# Tuning a minibinder against a Rhodococcus DUF6907 protein

The surface this binder covered was a stretch of β-strands and flanking loops, rich in aspartates and dotted with tyrosines. It belonged to a DUF6907 domain-containing protein from Rhodococcus, and the binder was a helical miniprotein of 69 residues. Nobody measured binding here, so every structure and outcome below was computed.

Target sequence: MSIDAFKVQCTPWCVDGDGHPNETGRIDQNCYGPDTYVDLTLEEIDHDPYGSYTSRLGVTPARGFNQLPTAYLHLDLIHHELGNLDRAVRLTAAEARALAAALLTVADTIEGV

Starting binder: NALDELKAPPQYSAHEVKRLFRNTAKLVQEDGLKVSEEEKAYVRHIYERYKDRVISPSFFIYYLIIINQ

Structure prediction before any mutation:
């Protein structure tokens, strides 16, 4: 089978940009853009011989094969007693903008402005 | 120096780890990249840390390619 026949058209923001021909199937042919992280300084930190790891939220442009582009919001939460949590949701652009507005409002509220 | 060695390694997202393993496996298979035992130990460590977060059969396959070269 030709490698070109298996390629997908990448999004303009895909960090690979190669059509993902080396994935085992189309379900793994996903475009991801650059990650933006927010470290969660009130949450737990993990350590191992190679370094320290923080709990954090990440927001990444993502499009799965044959899907609409999304804002991929993911939580990497370290919790020594209850176990680590790794969860994600996909947001439309409108949902991402609504969340951003809500976060700004709440930030003003907790700072007393 | 010893302080540089104590600095944290990069913290990856789950999809970034899969991408890095895929690209490394490609270099092993296509370009003959040799992976030292020290590098394999690091790869095993990262795999163990992320294996429950990266839900993809491809991730395990890429890991095996790197480790078994």
């Amino acid at each position: 089978m030709s490698i070109d026949a298996f390629k997908v058209q990448c999004t303009p923001w895909c960090v690979d940009g190669d059509g993902h021909p080396n994935e085992t199937g189309r379900i793994d042919q996903n475009c991801y853009g650059p990650d933006t992280y927010v470290d969660l300084t009130l949450e737990e930190i993990d350590h191992d011989p190679y370094g320290s790891y923080t709990s954090r939220l990440g927001v990444t442009p993502a499009r799965g094969f044959n899907q609409l582009p999304t804002a991929y919001l993911h939580l990497d939460l370290i919790h020594h007693e209850l176990g680590n949590l790794d969860r994600a949701v996909r947001l439309t652009a409108a949902e991402a903008r609504a969340l951003a507005a809500a976060l700004l409002t709440v930030a003003d509220t907790i700072e007393g402005v | 120096n010893a302080l540089d060695e104590l600095k944290a390694p990069p913290q990856y997202s789950a999809h970034e780890v899969k991408r890095l393993f895929r690209n490394t496996a490609k270099l092993v298979q296509e370009d003959g990249l040799k992976v030292s035992e020290e590098e394999k130990a690091y790869v095993r460590h990262i795999y163990e840390r992320y294996k429950d977060r990266v839900i993809s059969p491809s991730f395990f396959i890429y890991y095996l390619i790197i480790i078994n070269q």

In the starting model, binder Gln11 lay in a loop against target Tyr53 and Arg56. Binder helix 2 offered Lys18, Arg19 and Arg22 to an acidic patch spanning target Asp16 to Asp28, while helix 3 ran past target Tyr50 and Tyr53 toward Asp86.

Each design was built from the incumbent, the best binder up to that point, and compared with it. Swaps always refer to binder residues.

## 1. Ala8→Trp/His45→Tyr/Arg49→Trp

Ala8→Trp/His45→Tyr/Arg49→Trp was predicted to bind worse than the starting binder. In helix 3, His45 had hydrogen-bonded to target Asp48 and Arg49 had formed salt bridges with target Asp46 and Asp48, whereas Ala8 had no steady partner. The variant could not be placed reliably. Losing a positive charge beside those acids was a plausible cause, though no swap was tested alone.

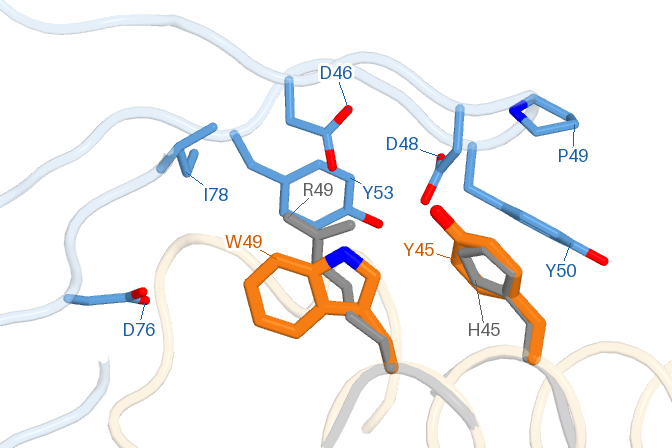
Arg49→Trp and His45→Tyr laid onto the earlier pose, with old side chains gray, new ones orange and target residues, including Asp46, Asp48 and Tyr53, blue. In every panel, a dashed line is a polar contact in that particular model; the text follows the consensus of the predictions, so the two can differ.

## 2. Tyr12→Phe/Arg53→Lys/Tyr62→Trp

With Tyr12→Phe/Arg53→Lys/Tyr62→Trp, predicted binding was essentially unchanged, and the incumbent stayed. Loop residue 12 only grazed the target with either ring. Lys53 in helix 3 kept the salt bridge to target Asp76 but lost the one to Asp86. In helix 4, Trp62 rested against target Glu23, giving up the tyrosine's hydrogen bonds at little apparent net cost.

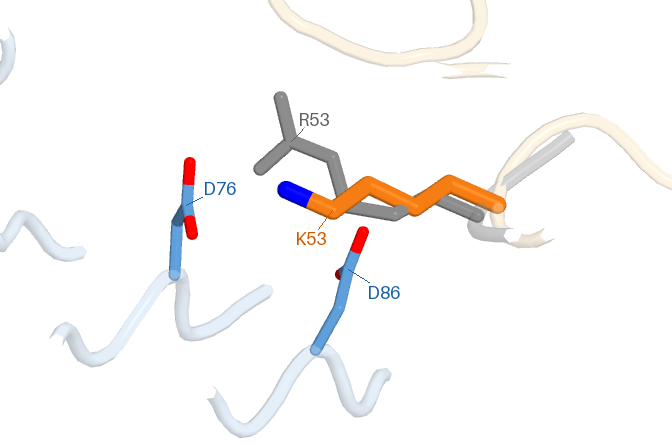
Arg53→Lys beside target Asp76 and Asp86.

## 3. Arg49→Asn/Arg53→Tyr

Arg49→Asn/Arg53→Tyr was expected to reduce affinity. These helix 3 arginines had paired with target Asp46, Asp48, Asp76 and Asp86, and both replacements were neutral. No dependable arrangement emerged for the variant, which suggested that the helix needed some positive charge to sit on these strands.

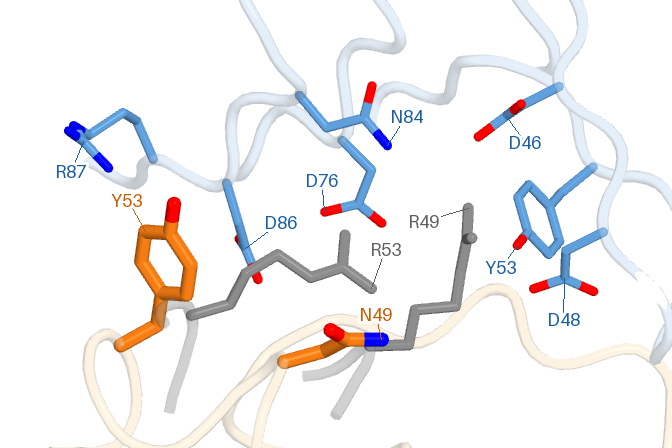
Arg53→Tyr and Arg49→Asn near target Asp46, Asp48, Asp76 and Asp86.

## 4. Tyr12→His/Ser56→Thr/Leu64→Gln

Tyr12→His/Ser56→Thr/Leu64→Gln was predicted to bind better and became the incumbent. His12 added only a glancing contact with target Asp76, loop residue Thr56 lost the serine's hydrogen bond to target Asp28, and Gln64 had no steady partner.

Those contacts did not explain the gain. A small resettling may have contributed: binder His15 now leaned on target Tyr72 and His74, and binder Asn23 bonded to target Asp16, although binder Ser13 and Ser58 gave up hydrogen bonds.

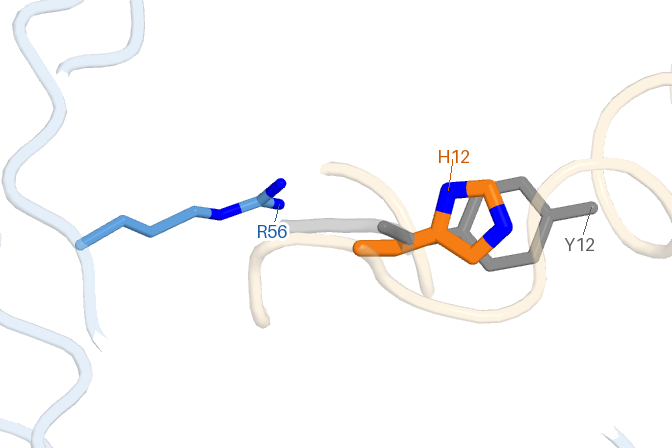
Tyr12→His next to target Arg56.

## 5. Gln11→Leu/Arg53→Gln/Ile61→Leu

Predicted binding was reduced by Gln11→Leu/Arg53→Gln/Ile61→Leu, and the binder's position became uncertain. Gln11 had hydrogen-bonded to the backbone of target Thr54, which a leucine side chain cannot do. Gln53 removed the charge facing target Asp76 and Asp86, while Ile61 had only brushed target Thr24. Either polar loss could have mattered.

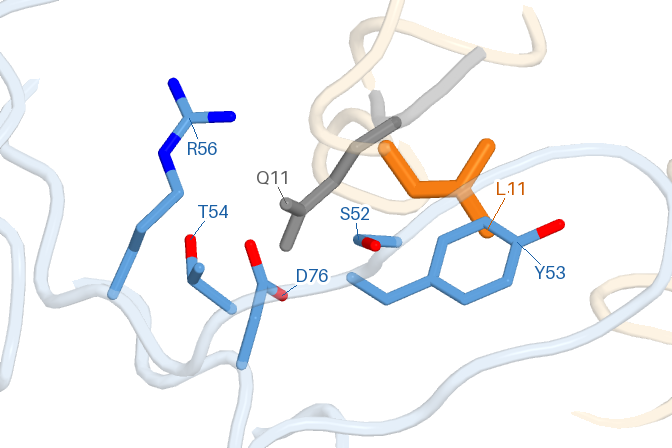
Gln11→Leu among target Tyr53, Thr54, Arg56 and Asp76.

## 6. Pro9→Arg/Tyr42→Trp

Pro9→Arg/Tyr42→Trp was predicted to boost binding, and both swaps were kept. Trp42 in helix 3 lay against target Tyr50 as the tyrosine had, perhaps covering it better with a larger ring. Arg9 found no lasting partner, but the loop just after it gained contacts: binder Pro10 met target Gly51, Gln11 hydrogen-bonded to target Asp76, and the His12 backbone bonded to target Arg56. Removing a rigid proline may have let the loop settle, so the credit could belong to either swap.

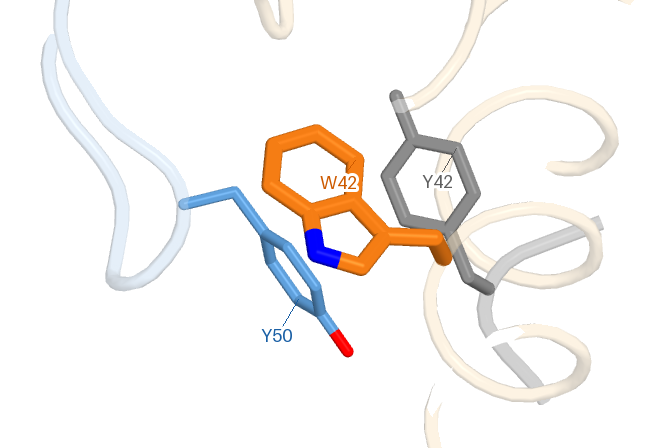
Tyr42→Trp against target Tyr50.

## 7. His12→Phe/Trp42→Tyr/Asn68→Ser

The combination His12→Phe/Trp42→Tyr/Asn68→Ser was predicted to be damaging. Phe12 lost the backbone hydrogen bond to target Arg56, Tyr42 still met target Tyr50 with a smaller ring, and residue 68 stayed off the interface. Since phenylalanine has the same backbone as histidine, the missing bond probably reflected a shift in how the loop sat.

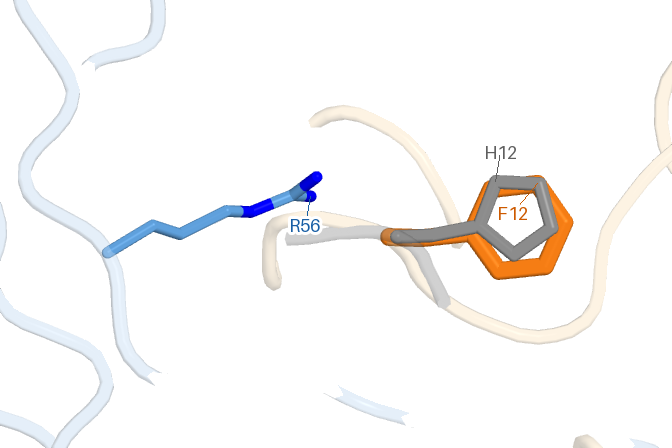
His12→Phe beside target Arg56.

## 8. Arg22→Leu/Thr24→Ile

Arg22→Leu/Thr24→Ile was predicted to be tolerated, without displacing the incumbent. Binder Arg22 in helix 2 had formed salt bridges with target Asp16, Asp18 and Glu23, and leucine instead nestled against target Asn22 and Glu23. Binder residue 24 made no steady contact either way. Exposed salt bridges compete with water, which may be why simple packing could stand in for them.

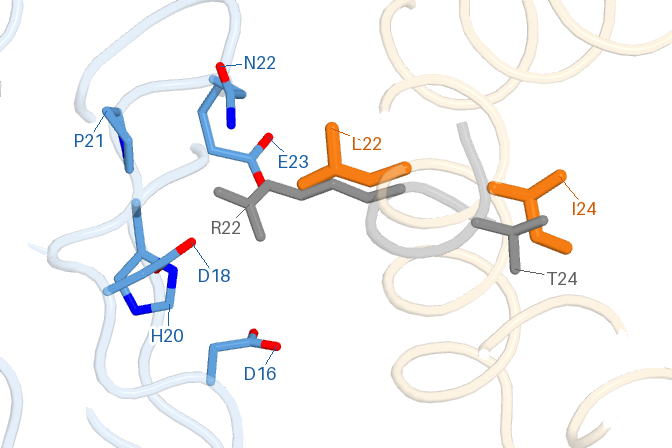
Arg22→Leu and Thr24→Ile with target Asp16, Asp18, Asn22 and Glu23.

## 9. Ser13→Tyr/Arg22→Asn/His45→Val

Ser13→Tyr/Arg22→Asn/His45→Val was predicted to bind far worse, with no trustworthy placement. The small loop residue Ser13 had sat close to target Asp35, Tyr37 and His74, where a tyrosine may not have fitted. Valine also could not reproduce the hydrogen bonds from binder His45 to target Asp48 and Tyr53. Losing Arg22 seemed a weaker explanation after design 8.

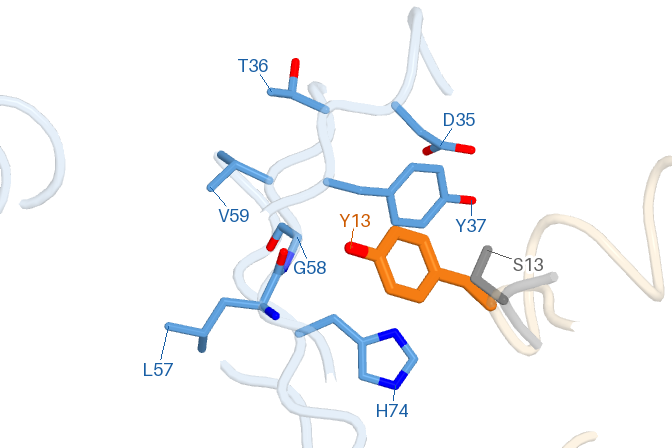
Ser13→Tyr near target Asp35, Tyr37 and His74.

## 10. Arg22→Ile/Arg53→Gln

Arg22→Ile/Arg53→Gln left predicted binding about the same and was not kept. Both positions lost their salt bridges, but Ile22 still touched target Glu23 and Gln53 stayed against target Asp86. New contacts, including a bond from the binder's Ala14 backbone to target Asp86, may have compensated. The result made Arg53→Gln a less likely culprit in design 5 than Gln11→Leu.

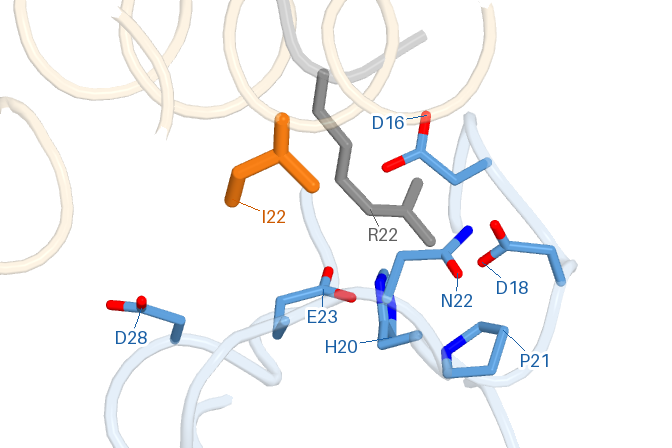
Arg22→Ile facing target Asp16, Asp18 and Glu23.

## 11. Pro10→Ser/Ala41→Glu/Phe60→Arg

Pro10→Ser/Ala41→Glu/Phe60→Arg was predicted to diminish binding. Ser10 retained contact with target Tyr50 and Tyr53 but lost Gly51, and neighbouring binder Gln11 let go of target Asp76. In helix 3, residue 41 lost its backbone hydrogen bond to target Tyr50. Residue 60 had no stable target contact, though a charge replacing phenylalanine could have unsettled the binder's own fold.

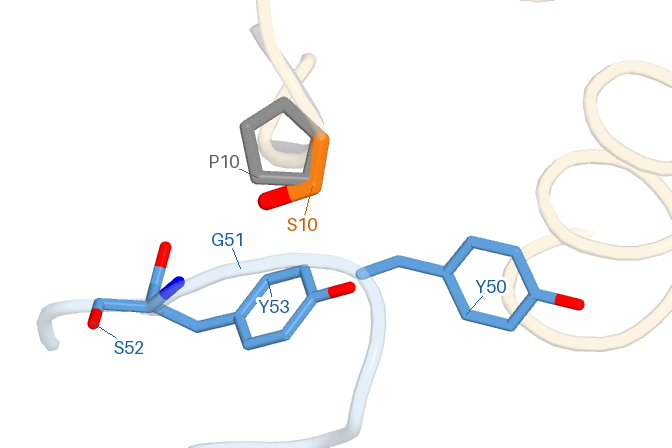
Pro10→Ser alongside target Tyr50, Gly51 and Tyr53.

## 12. Gln11→Arg/Arg49→His/Ser58→Asn

Gln11→Arg/Arg49→His/Ser58→Asn was expected to reduce affinity sharply. The variant had no convincing bound arrangement, so only the old contacts offered clues. Arg11 put a long, positive side chain where glutamine had fitted beside target Arg56. His49 was shorter and mostly neutral, a poor match for target Asp46 and Asp48, and Asn58 replaced a helix 4 serine bonded to target Thr24.

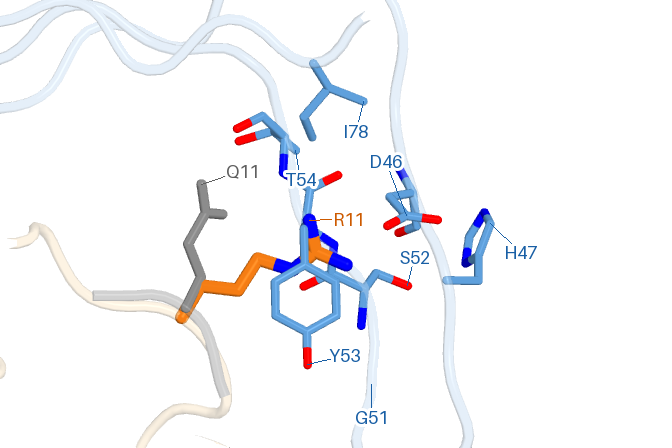
Gln11→Arg laid onto the earlier pose, near target Asp46, Tyr53 and Thr54.

## 13. Val17→Ala/Arg22→Leu/Leu27→Ala

Predicted binding was improved by Val17→Ala/Arg22→Leu/Leu27→Ala, and all three helix 2 swaps were carried forward. Binder Leu22 rested on target Asn22, while neither alanine engaged the target. Helix 2 shed some contacts, but in helix 3 Arg49 now paired with target Asp76 and Arg53 bonded to the backbone of target Asp86.

Leu22 had brought no net gain in design 8, so the alanines may have helped by altering how the helices packed together. Neither was tested separately.

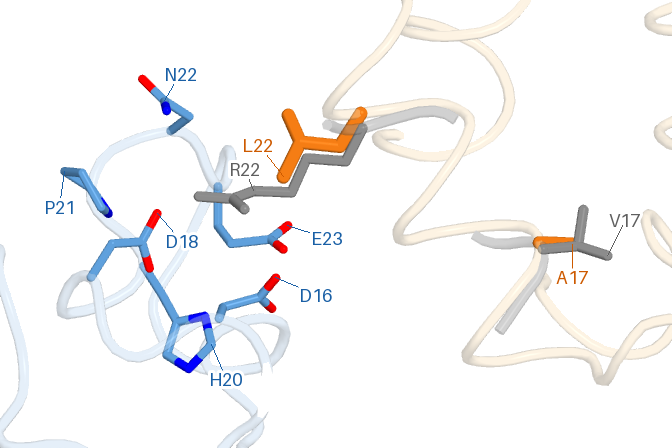
Arg22→Leu and Val17→Ala with target Asp16, Asp18, Asn22 and Glu23.

## 14. Pro10→Glu/Arg19→Pro/Ala41→Ser

Pro10→Glu/Arg19→Pro/Ala41→Ser was predicted to be severely damaging, leaving the complex poorly defined. Arg19 had lain across target Val15 and Asp16, and a proline there risked kinking helix 2. Glu10 replaced a compact ring against target Tyr50 and Tyr53 with an acid, probably unwelcome on this surface. By then Ala41 made only faint contact with target Tyr50.

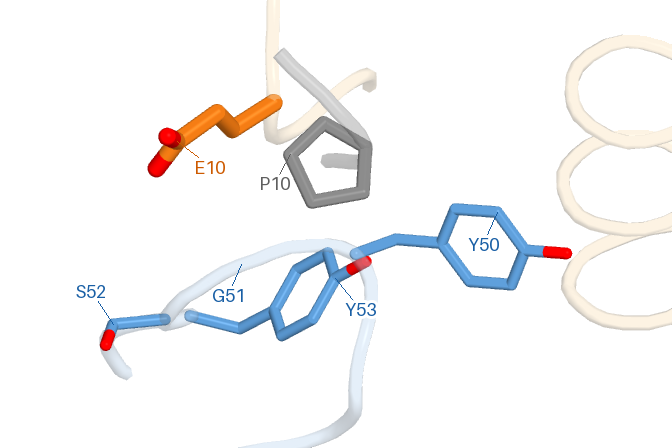
Pro10→Glu near target Tyr50, Gly51 and Tyr53.

## 15. Lys26→Glu/Arg49→Glu

The double charge reversal Lys26→Glu/Arg49→Glu was predicted to bind much worse. Glu26 in helix 2 still reached target Asn22, now through a hydrogen bond. Glu49 lost both the packing against target Tyr53 and the salt bridge to Asp76, and binder Arg53 lost its bond to the target Asp86 backbone. Repulsion between Glu49 and the acidic strands was the likeliest reading.

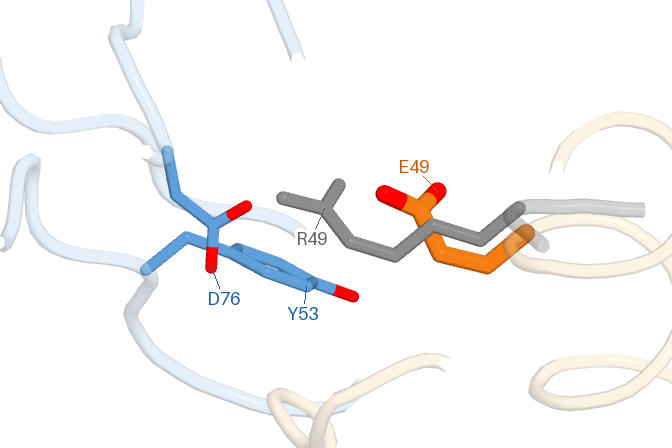
Arg49→Glu opposite target Tyr53 and Asp76.

## 16. Leu22→Gln/Arg53→Ile/Tyr62→Lys

With Leu22→Gln/Arg53→Ile/Tyr62→Lys, predicted binding was reduced. Gln22 gained a hydrogen bond to the backbone of target Asn22, but Lys62 lost the tyrosine's bond to target Glu23. Ile53 remained against target Asp86 without the arginine's polar links to it and to target Tyr72. Binder Gln11 and His12 also lost hydrogen bonds, so the cost may have been spread across the interface.

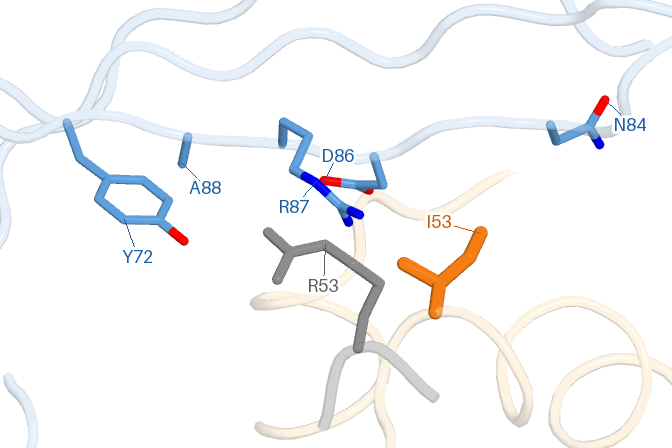
Arg53→Ile beside target Tyr72 and Asp86.

## 17. Gln11→Ser/Leu22→Ile

Gln11→Ser/Leu22→Ile was predicted to diminish binding greatly, and the binder found no reliable seat. Isoleucine at binder position 22 had been tolerated in design 10, albeit in an earlier background, so suspicion fell on Ser11. Serine was probably too short to link target Thr54 and Asp76 while lying against Tyr53 and Arg56 as glutamine had.

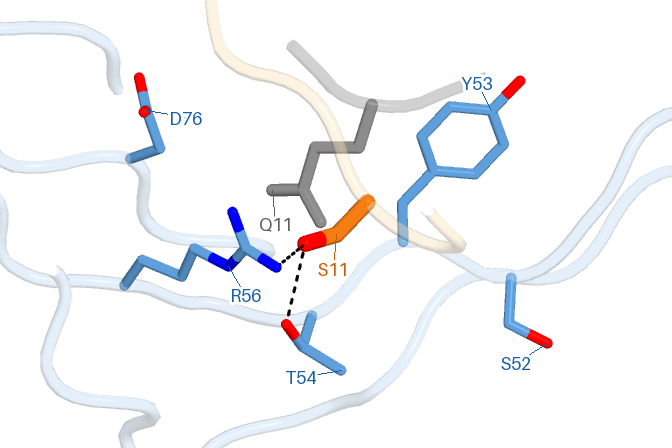
Gln11→Ser with target Tyr53, Thr54, Arg56 and Asp76.

## 18. Gln11→Met/Trp42→Tyr/Ser58→Thr

A large drop in affinity was expected from Gln11→Met/Trp42→Tyr/Ser58→Thr, whose bound position remained unresolved. Methionine roughly matched glutamine's length but lacked the amide that had bonded to target Thr54 and Asp76, suggesting that size alone was insufficient. The smaller ring at target Tyr50 and the added methyl group near target Thr24 could also have contributed.

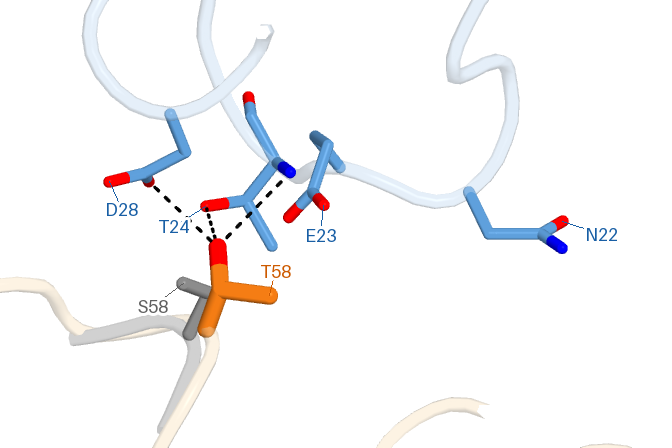
Ser58→Thr near target Glu23, Thr24 and Asp28.

## 19. Arg19→Lys/Leu22→Val/Arg49→His

Arg19→Lys/Leu22→Val/Arg49→His was predicted to bind far worse. Lys19 left target Val15 but gained salt bridges with target Asp16, Asp18 and Glu23, and Val22 lay against target Asn22 and Glu23. His49 stayed on target Tyr53 yet lost the bridge to Asp76, and binder Arg53 again lost its bond to the target Asp86 backbone. Extra ion pairs on the target's loop apparently could not repay these losses.

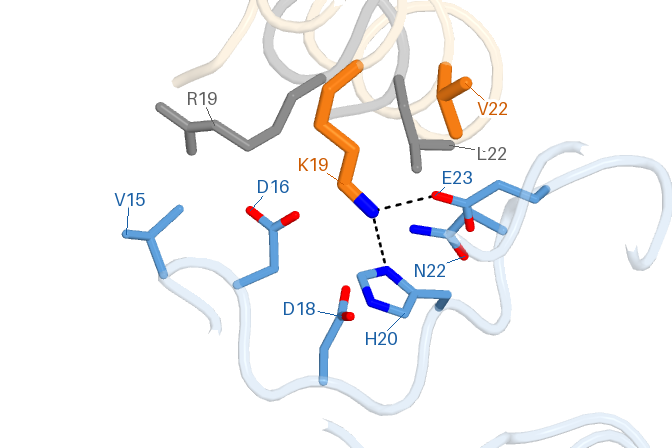
Arg19→Lys and Leu22→Val facing target Val15, Asp16, Asp18, Asn22 and Glu23.

## The resulting binder and what this target wants

Design 13 was the best overall and was predicted to bind far better than the start. It carried Pro9→Arg/Tyr12→His/Val17→Ala/Arg22→Leu/Leu27→Ala/Tyr42→Trp/Ser56→Thr/Leu64→Gln, and its interface was modelled with confidence.

Final binder: NALDELKARPQHSAHEAKRLFLNTAKAVQEDGLKVSEEEKAWVRHIYERYKDRVITPSFFIYYQIIINQ

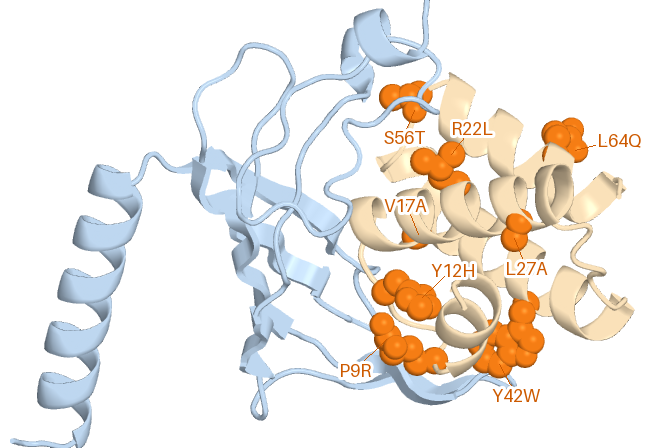
The final complex, with the target pale blue, the binder pale orange and side chains that differ from the start as orange spheres.

The predictions most consistently favored glutamine at binder position 11, bonding to target Thr54 and Asp76, and arginine at 49, lying on target Tyr53 within reach of an aspartate. Every design that replaced either fared worse, although always alongside other swaps. Around them, the preferred binder kept Pro10 and Trp42 against target Tyr50, histidine at 12, a small residue at 13, and a hydrogen-bonding His45. Binder His15 and Lys18 held target Asp35 and the Glu23/Asp28 patch respectively, but were never varied.

Positive charge was not equally useful everywhere. Binder position 22 did well with leucine, and position 53 accepted lysine or glutamine in earlier backgrounds, though a design with isoleucine there fell back. Every improvement also included a swap with no steady target contact, so supporting positions deserved attention. The predictions argued against acidic residues facing the target's aspartate-rich strands, bulk at 13, proline within helix 2, and giving up Gln11 or Arg49 for contacts elsewhere.